Designing a nanobody against ThiS

How can a nanobody hold a surface where greasy and polar groups lie side by side? This site on ThiS, a thiamine biosynthesis protein from Burkholderiales, mixes leucines and prolines with glutamines, histidines and an aspartate, spread over strands, loops and a short helix. A binder has to cover the nonpolar parts while leaving the polar ones with hydrogen-bond partners or access to water.

Target sequence: MSTHIQIFLDDQALSLPAPLSLADLLQAHQRAPESVATALNGMFVAREARAQTQLAHGDAVLLFKAIVGG

Starting nanobody: QVQLQESGGGLVQAGGSLRLSCAASGNTSNIVWMGWYRQAPGKERELVAGIWGGGTIGYADSVKGRFTISRDNAKNTVYLQMNSLKPEDTAVYYCAVTALLPSLGGLIYDYWGQGTQVTVSS

Computed backbone of the complex, before any changes:
């Protein structure tokens, strides 16, 4: 049983203990949930779905700045 | 640097319970994951249970339903409640933590405890 998976956050490979969710990844990087938009393997993941979105080895996560405005 | 102090190991009869604790001290603000590994004589070290700061928990199949991991974020302490212990659970149990240093581009660093012996007699 592997204890770490490799994922990609933007252009950086990370080796992190599994299991983890997209929400765990953001919290580990000290990102407020509302400060970013996220895509997993090219698919948008809504803020509300992040805690239920489990990351797997080889997953690619892209972060985008959230639009700031009222 | 992070220092880990483990406690709670010992000798117990099969069917009994033990609770392991591991308190982290030092630069703890970057700890993102805490967990327990074990290594029995002649076997590879294996992950037993782990918990993310956000609450995601994983268990080895061999301990599901018998062991419970929890953490106290205010004390930077992780606990492993081990119930219904079997002789096969006999091992040195190691606390481990993963730290992530965002200011250094996301460097990942693992810290290990010295291990605590758990012996389950039949």
């Amino acid at each position: 049983m592997s204890t770490h998976i490799q994922i990609f956050l933007d252009d950086q490979a990370l080796s992190l203990p599994a299991p983890l969710s997209l929400a765990d990844l953001l919290q580990a990087h000290q990102r407020a949930p509302e400060s970013v938009a996220t895509a997993l393997n090219g698919m948008f993941v809504a803020r509300e779905a992040r805690a239920q979105t489990q990351l797997a080895h080889g997953d690619a996560v892209l972060l985008f700045k959230a639009i700031v405005g009222g | 640097q992070v220092q880990l102090q483990e406690s709670g190991g010992g000798l117990v009869q099969a069917g009994g319970s033990l609770r392991l604790s591991c308190a982290a001290s030092g630069n703890t603000s970057n700890i993102v994951w805490m967990g327990w590994y074990r290594q029995a004589p002649g076997k590879e070290r294996e992950l037993v249970a782990g918990i993310w700061g956000g609450g995601t928990i994983g268990y080895a199949d061999s301990v599901k339903g018998r062991f419970t991991i929890s953490r106290d974020n205010a004390k930077n302490t992780v606990y492993l409640q081990m119930n219904s212990l079997k002789p096969e659970d006999t091992a040195v149990y190691y606390c481990a933590v993963t730290a992530l240093l965002p200011s250094l581009g996301g460097l990942i660093y693992d810290y290990w405890g010295q291990g605590t012996q758990v012996t389950v007699s039949s």

Every structure and effect described here is a prediction, and none rests on a binding measurement. Residues are numbered sequentially along each chain, without an antibody numbering scheme.

At the start, the binder's CDR1 meets the target's P17 and A28, CDR2 lies along the stretch from L16 to Q27, and CDR3 reaches Q12, L14, L16, P17 and H29. Framework residues Y37 and L47 cover the target's T3. Each mutant is compared with the parent, the best design up to that point. All replacements are in the binder.

1. What happens with N30P in CDR1 and T56N in CDR2? The predicted effect is negative, and the parent stays. N30 only grazes the target's Q30, whereas T56 rests against P19 and hydrogen-bonds to D24. The mutant cannot be placed reliably on the target. Asparagine lacks threonine's methyl group and proline restricts the backbone, so either might be responsible.

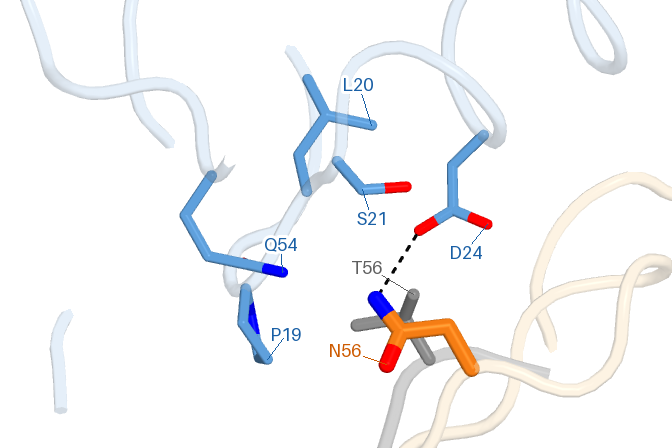
T56N near the target's P19, L20, S21 and D24, with the old side chain gray, the new one orange and target residues blue. In every panel, a dashed line is a polar contact in that particular model; a bond that most other predictions lack is treated as absent in the text.

2. How does W33K in CDR1 fare together with G105T in CDR3? This mutant underperforms in silico and is dropped. In the parent, W33 lies against the target's P17, and the backbone of G105 hydrogen-bonds to Q12. No dependable binding arrangement emerges afterwards. Aromatic rings suit proline well, and a flexible, charged lysine is plausibly a poor substitute, though losing glycine may also matter.

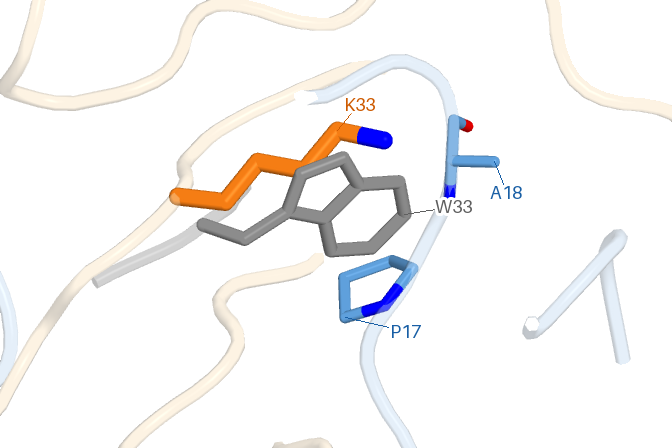
W33K beside the target's P17 and A18.

3. What about W52R in CDR2 with T98S in CDR3? The predicted effect is negative, so neither is kept. W52 covers the target's L16, P17, L20 and D24 and hydrogen-bonds to the backbone of P17 and P19, while T98 touches P17. The mutant's position is uncertain. Arginine can donate hydrogen bonds, but probably cannot replace the broad nonpolar face of tryptophan.

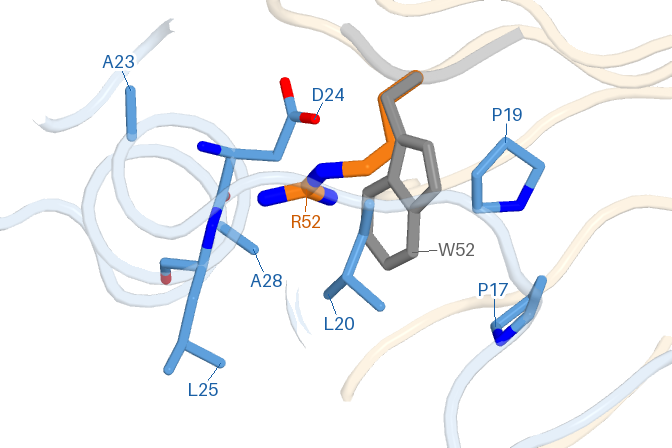
W52R, laid onto the parent's pose, among the target's P17, P19, L20, D24 and A28.

4. What follows from G55K in CDR2 and I108Y in CDR3? The mutant outperforms the parent in silico, and both replacements carry forward. Y108 keeps isoleucine's contacts with the target's L14 and L16 and adds a hydrogen bond to H29. Position 55 only brushes D24 before and after, while the binder's T56 now also reaches L20. Tyrosine, serving both leucines and histidine, seems the likelier contributor, but it is not tested alone.

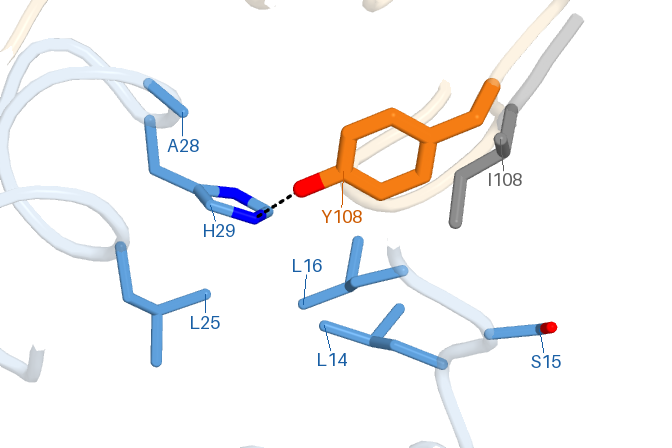
I108Y with the target's L14, L16, L25, A28 and H29.

5. How does the design respond to V32T in CDR1 and G106D in CDR3? The predicted effect is strongly negative, and the parent is retained. V32 sits against the target's A28, and G106 skims Q12 and L14. The mutant finds no trustworthy placement. Threonine would bring a hydroxyl to a nonpolar contact and aspartate adds a charge, but this pair alone cannot separate them.

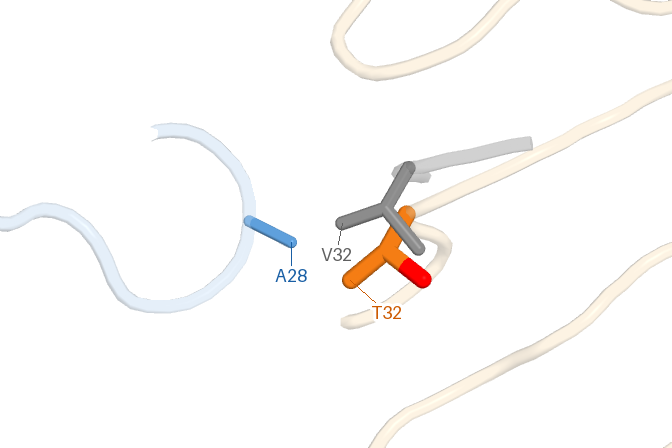
V32T next to the target's A28.

6. What do T56K and I57V, neighbors in CDR2, do? They underperform by a wide margin in silico and are discarded. T56 lies against the target's P19 and L20 while hydrogen-bonding to D24, and I57 hardly meets P19. The modelled complex becomes unreliable. Although lysine could pair with aspartate, its length may be wrong for a space that threonine fits.

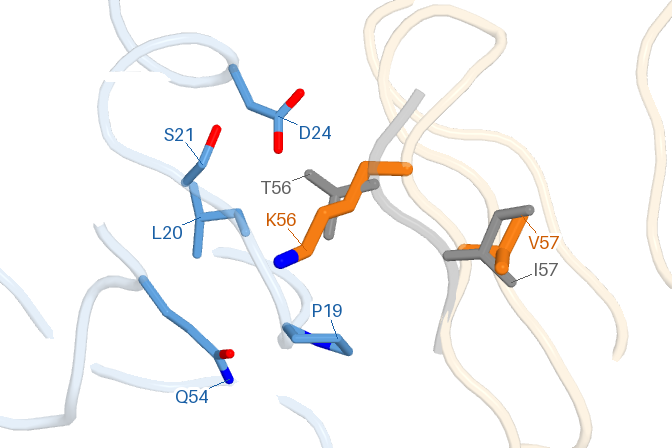
T56K and I57V, laid onto the parent's pose, near the target's P19, L20, S21 and D24.

7. What comes of W52R in CDR2 combined with Y108S in CDR3? The predicted effect is negative and large, leaving the parent in place. Both rings disappear, one from the target's surface around P17 and L20, the other from L14, L16 and H29, and no credible complex results. Serine keeps a hydroxyl but is probably too short to do tyrosine's work.

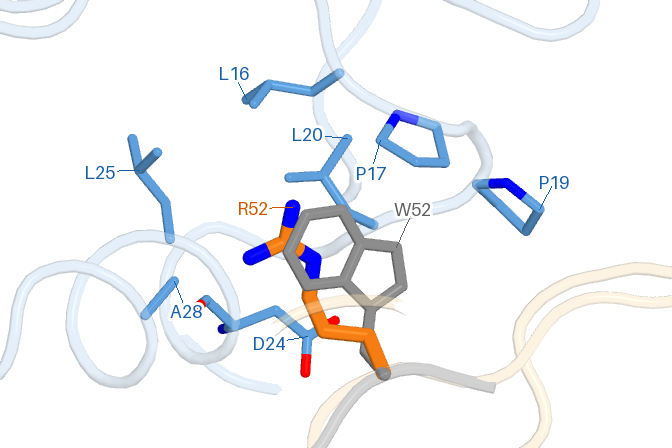
W52R, laid onto the parent's pose, with the target's L16, P17, P19, L20 and D24.

8. How do T56I in CDR2 and D110Y in CDR3 compare with the parent? In silico they underperform heavily, and neither is kept. The mutant has no well-defined position on the target. Isoleucine is branched like threonine but lacks the hydroxyl for bonding to the target's D24. D110 makes only slight contact with H4, though a bulky tyrosine there could also be disruptive.

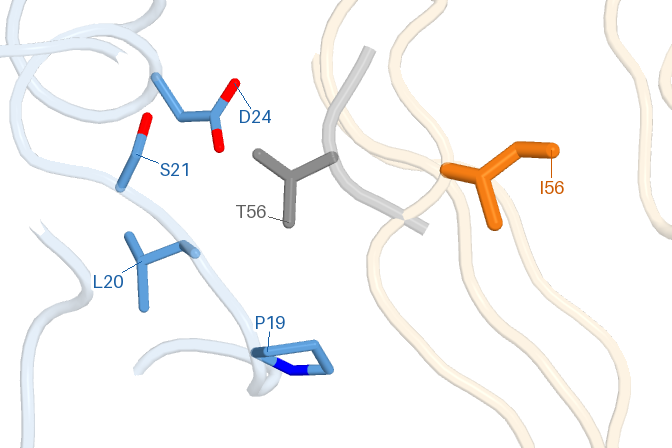
T56I, laid onto the parent's pose, beside the target's P19, L20, S21 and D24.

9. What is the result of W52H in CDR2 with G105Y in CDR3? A strongly negative predicted effect leaves the parent unchanged, and the mutant's placement is doubtful. Histidine's smaller, more polar ring would cover less of the target's L16, P17 and L20. Tyrosine at 105 might also distort the backbone that bonds to Q12.

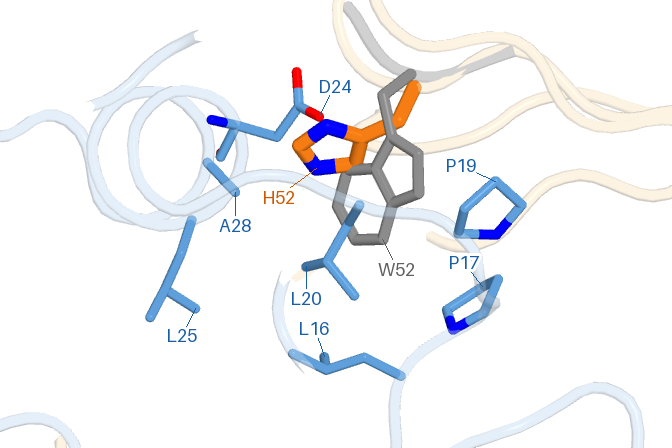
W52H, laid onto the parent's pose, among the target's L16, P17, P19, L20 and D24.

10. What if K55G in CDR2 accompanies Y108F in CDR3? The mutant underperforms in silico and is set aside. F108 contacts the target's L14, L16, A28 and H29 but cannot make tyrosine's hydrogen bond to H29. Position 55 still just grazes D24. Elsewhere the binder's T56 loses L20, and its N30 gains a hydrogen bond to Q30. The missing hydroxyl is a plausible cause, although two things change at once.

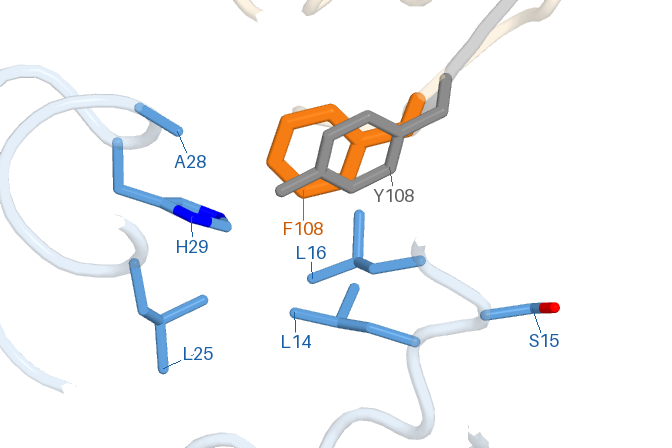
Y108F with the target's L14, L16, L25, A28 and H29.

11. Where do G53R and I57T, both in CDR2, lead? Their predicted effect is negative, and the parent stands. In this parent the backbone of G53 hydrogen-bonds to the target's Q27, while I57 is at the fringe of P19. The mutant cannot be positioned with confidence, perhaps because arginine crowds a close backbone approach.

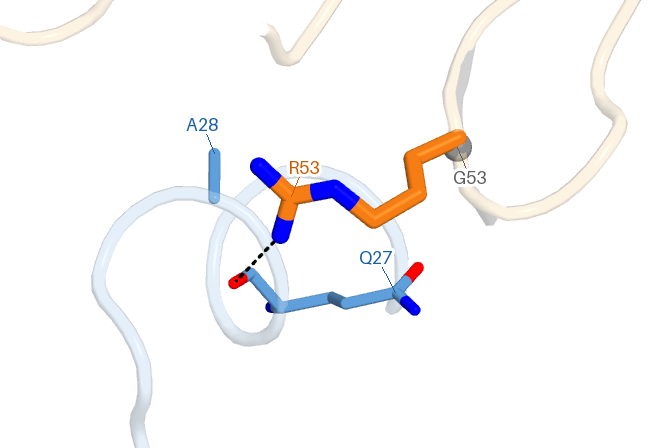
G53R near the target's Q27 and A28.

12. What happens when V32A in CDR1 joins G106D in CDR3? This mutant outperforms in silico and becomes the parent. A32 touches the target's A28 more lightly than valine does. Position 106 goes from skimming Q12 and L14 to a backbone hydrogen bond with Q12, and the binder's N30 bonds to Q30. Mutant 5 differs only by having threonine at 32, so alanine is clearly preferred there. Since the similarly sized valine is tolerated, threonine's polarity is the likely trouble.

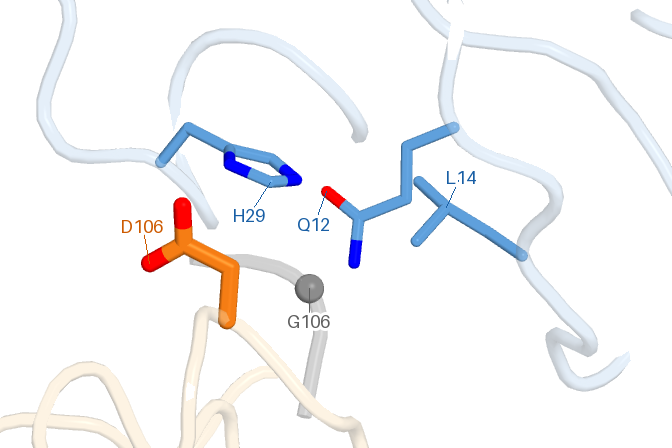
G106D with the target's Q12, L14 and H29.

13. How does CDR3 take L100P and D106E? The predicted effect is sharply negative, so both are dropped. In the parent, L100 leans on the target's H29 and the backbone of D106 bonds to Q12, but the mutant yields no reliable complex. Proline may bend the loop unfavorably, and glutamate, despite its matching charge, may not support the same shape as aspartate.

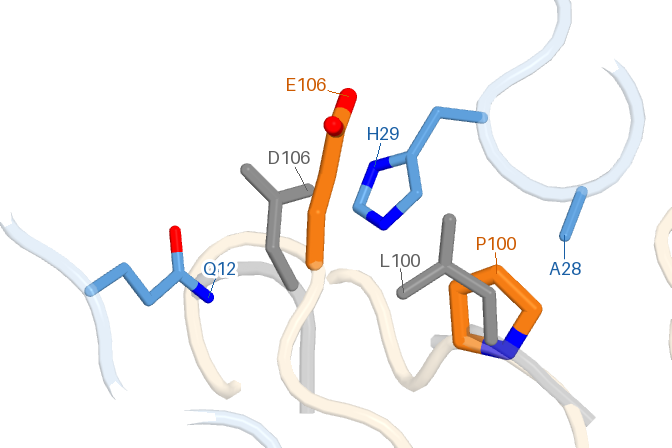
D106E and L100P near the target's Q12, A28 and H29.

14. What do N30S in CDR1 and L100F in CDR3 bring? The predicted effect is neutral, and the parent stays. F100 extends leucine's contact with the target's H29 to A28 and Q30, and the binder's A32 settles against A28. However, S30 loses asparagine's hydrogen bond to Q30 and has no lasting contact. A gain and a loss may be cancelling.

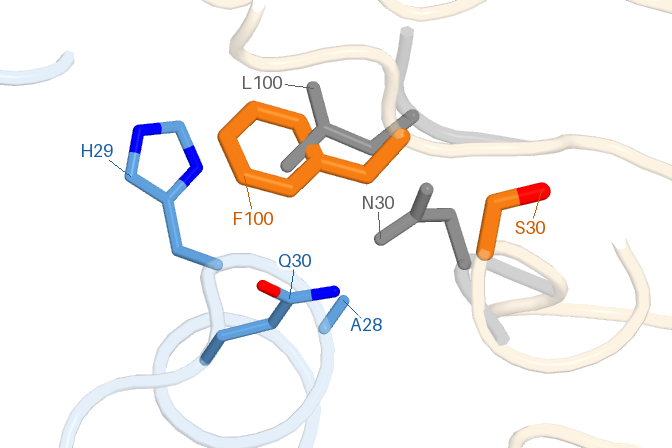
L100F and N30S with the target's A28, H29 and Q30.

15. And if L100F in CDR3 comes with K55G in CDR2? The predicted effect is positive, giving a new parent with both. F100 again spans the target's A28, H29 and Q30, this time with the binder's N30 intact. A32 and W52 gain contact with A28, and Y108 adds a hydrogen bond to the backbone of H29, though T56 loses L20. Position 55 remains marginal to D24. Fuller coverage of the helix end probably helps, and the return to glycine here suggests that mutant 10 suffered from Y108F.

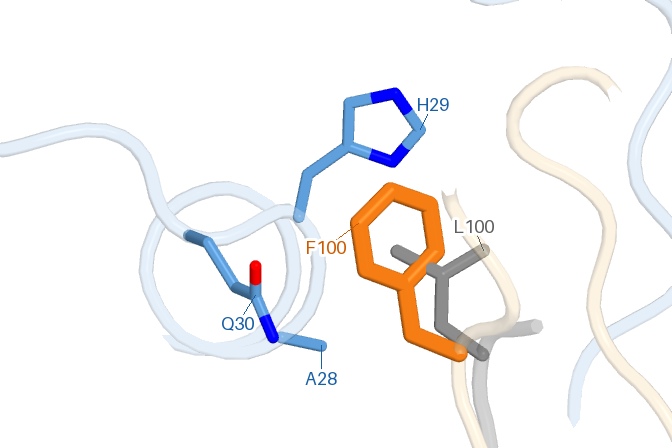
L100F beside the target's A28, H29 and Q30.

16. What follows from N30S in CDR1 with G58N in CDR2? The mutant underperforms in silico and is not kept. N58 contacts the target's P19 more fully than glycine does, but S30 merely grazes Q30 where asparagine hydrogen-bonds. The binder's G54 gains a backbone bond to Q27, and L107 meets Q12 and L14. Meanwhile F100 loses A28, and G105 and D106 lose their backbone bonds to Q12. The new contacts apparently do not repay the lost ones.

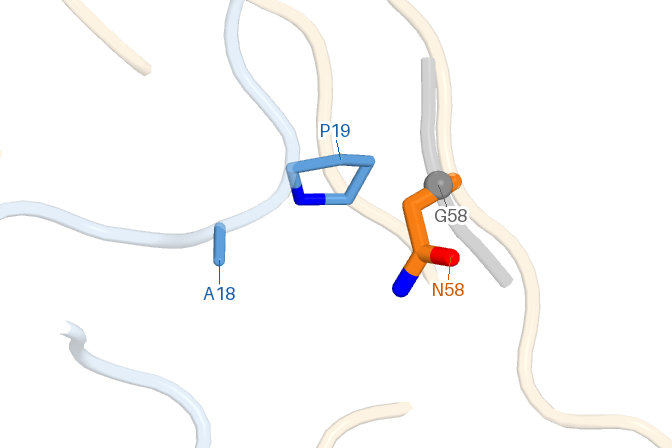
G58N next to the target's A18 and P19.

17. How do S29T in CDR1 and D110H in CDR3 fare? The predicted effect is markedly negative, so the parent remains. D110 hydrogen-bonds to the target's H4 in this parent, whereas H110 only rests against it. The faint contact of position 29 with Q30 fades, and the binder's Y108 loses its bond to the backbone of H29. A carboxylate may suit H4 better, though these modest changes do not fully explain so large a drop.

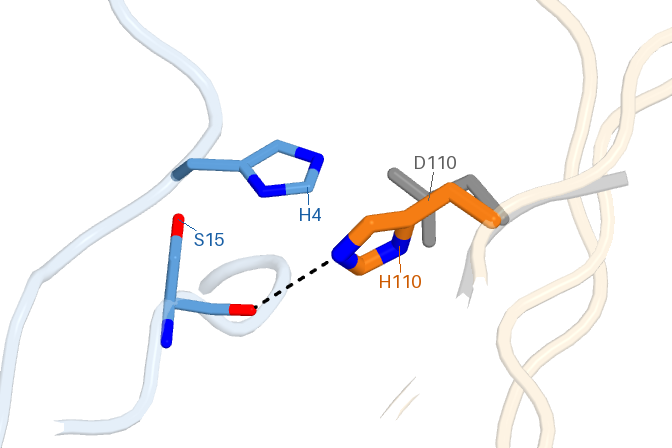
D110H with the target's H4 and S15.

18. What about S29D in CDR1 and Y108H in CDR3? The mutant greatly underperforms in silico and is discarded. Y108 covers the target's L14, L16, A28 and H29 and hydrogen-bonds to H29, including its backbone, but H108 holds no consistent contact. D29, like serine, only brushes Q30. The binder's F100 trades Q30 for L16, W52 loses A28, and T98 loses P17. Histidine is probably too short and polar to bridge this patch.

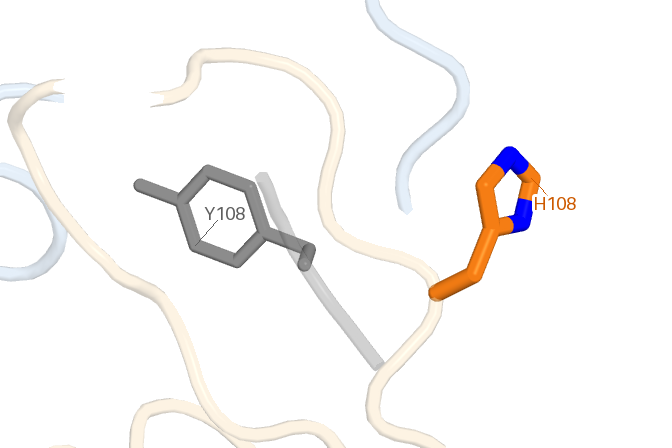
Y108H, with the parent laid onto the new pose and no target residue close enough to draw.

The best design is mutant 15, which differs from the start by V32A, L100F, G106D and I108Y. It far outperforms the starting nanobody in silico, although confidence in its predicted interface is only moderate.

Final sequence: QVQLQESGGGLVQAGGSLRLSCAASGNTSNIAWMGWYRQAPGKERELVAGIWGGGTIGYADSVKGRFTISRDNAKNTVYLQMNSLKPEDTAVYYCAVTAFLPSLGDLYYDYWGQGTQVTVSS

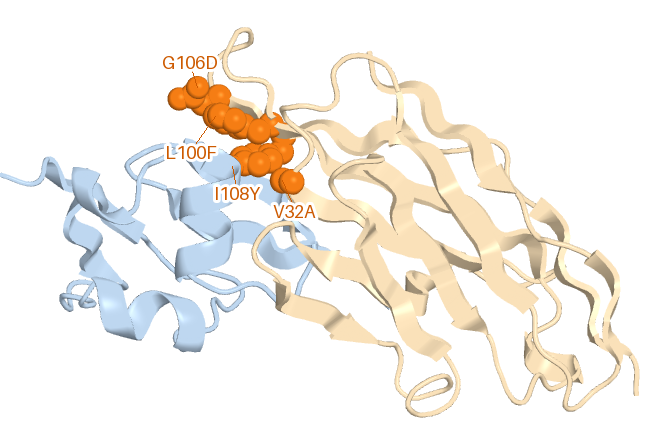
The final complex, with the target pale blue, the binder pale orange and the side chains that differ from the start as orange spheres.

What, then, does this target want? The predictions favor aromatic side chains over its leucines, prolines and helix end. Tryptophan at binder position 52 covers the region from L16 to A28, and tryptophan at 33 meets P17. Tyrosine at 108 covers L14 and L16 while hydrogen-bonding to H29, and phenylalanine at 100 spans A28, H29 and Q30. Position 32, facing A28, suits a small nonpolar residue.

Around this core, the predictions favor short polar partners: the binder's T56 for the target's D24, N30 for Q30 and D110 for H4, with the backbone of G105 and D106 addressing Q12. Framework Y37 and L47 cover T3 but are never varied.

They disfavor threonine at 32, smaller or charged substitutes for the rings at 33, 52 and 108, loss of the hydroxyl at 56 or 108, proline at 30 or 100, and larger residues in place of G53 or G105. Because replacements come in pairs, and many mutants give no reliable structure, most of these single-position preferences remain inferences.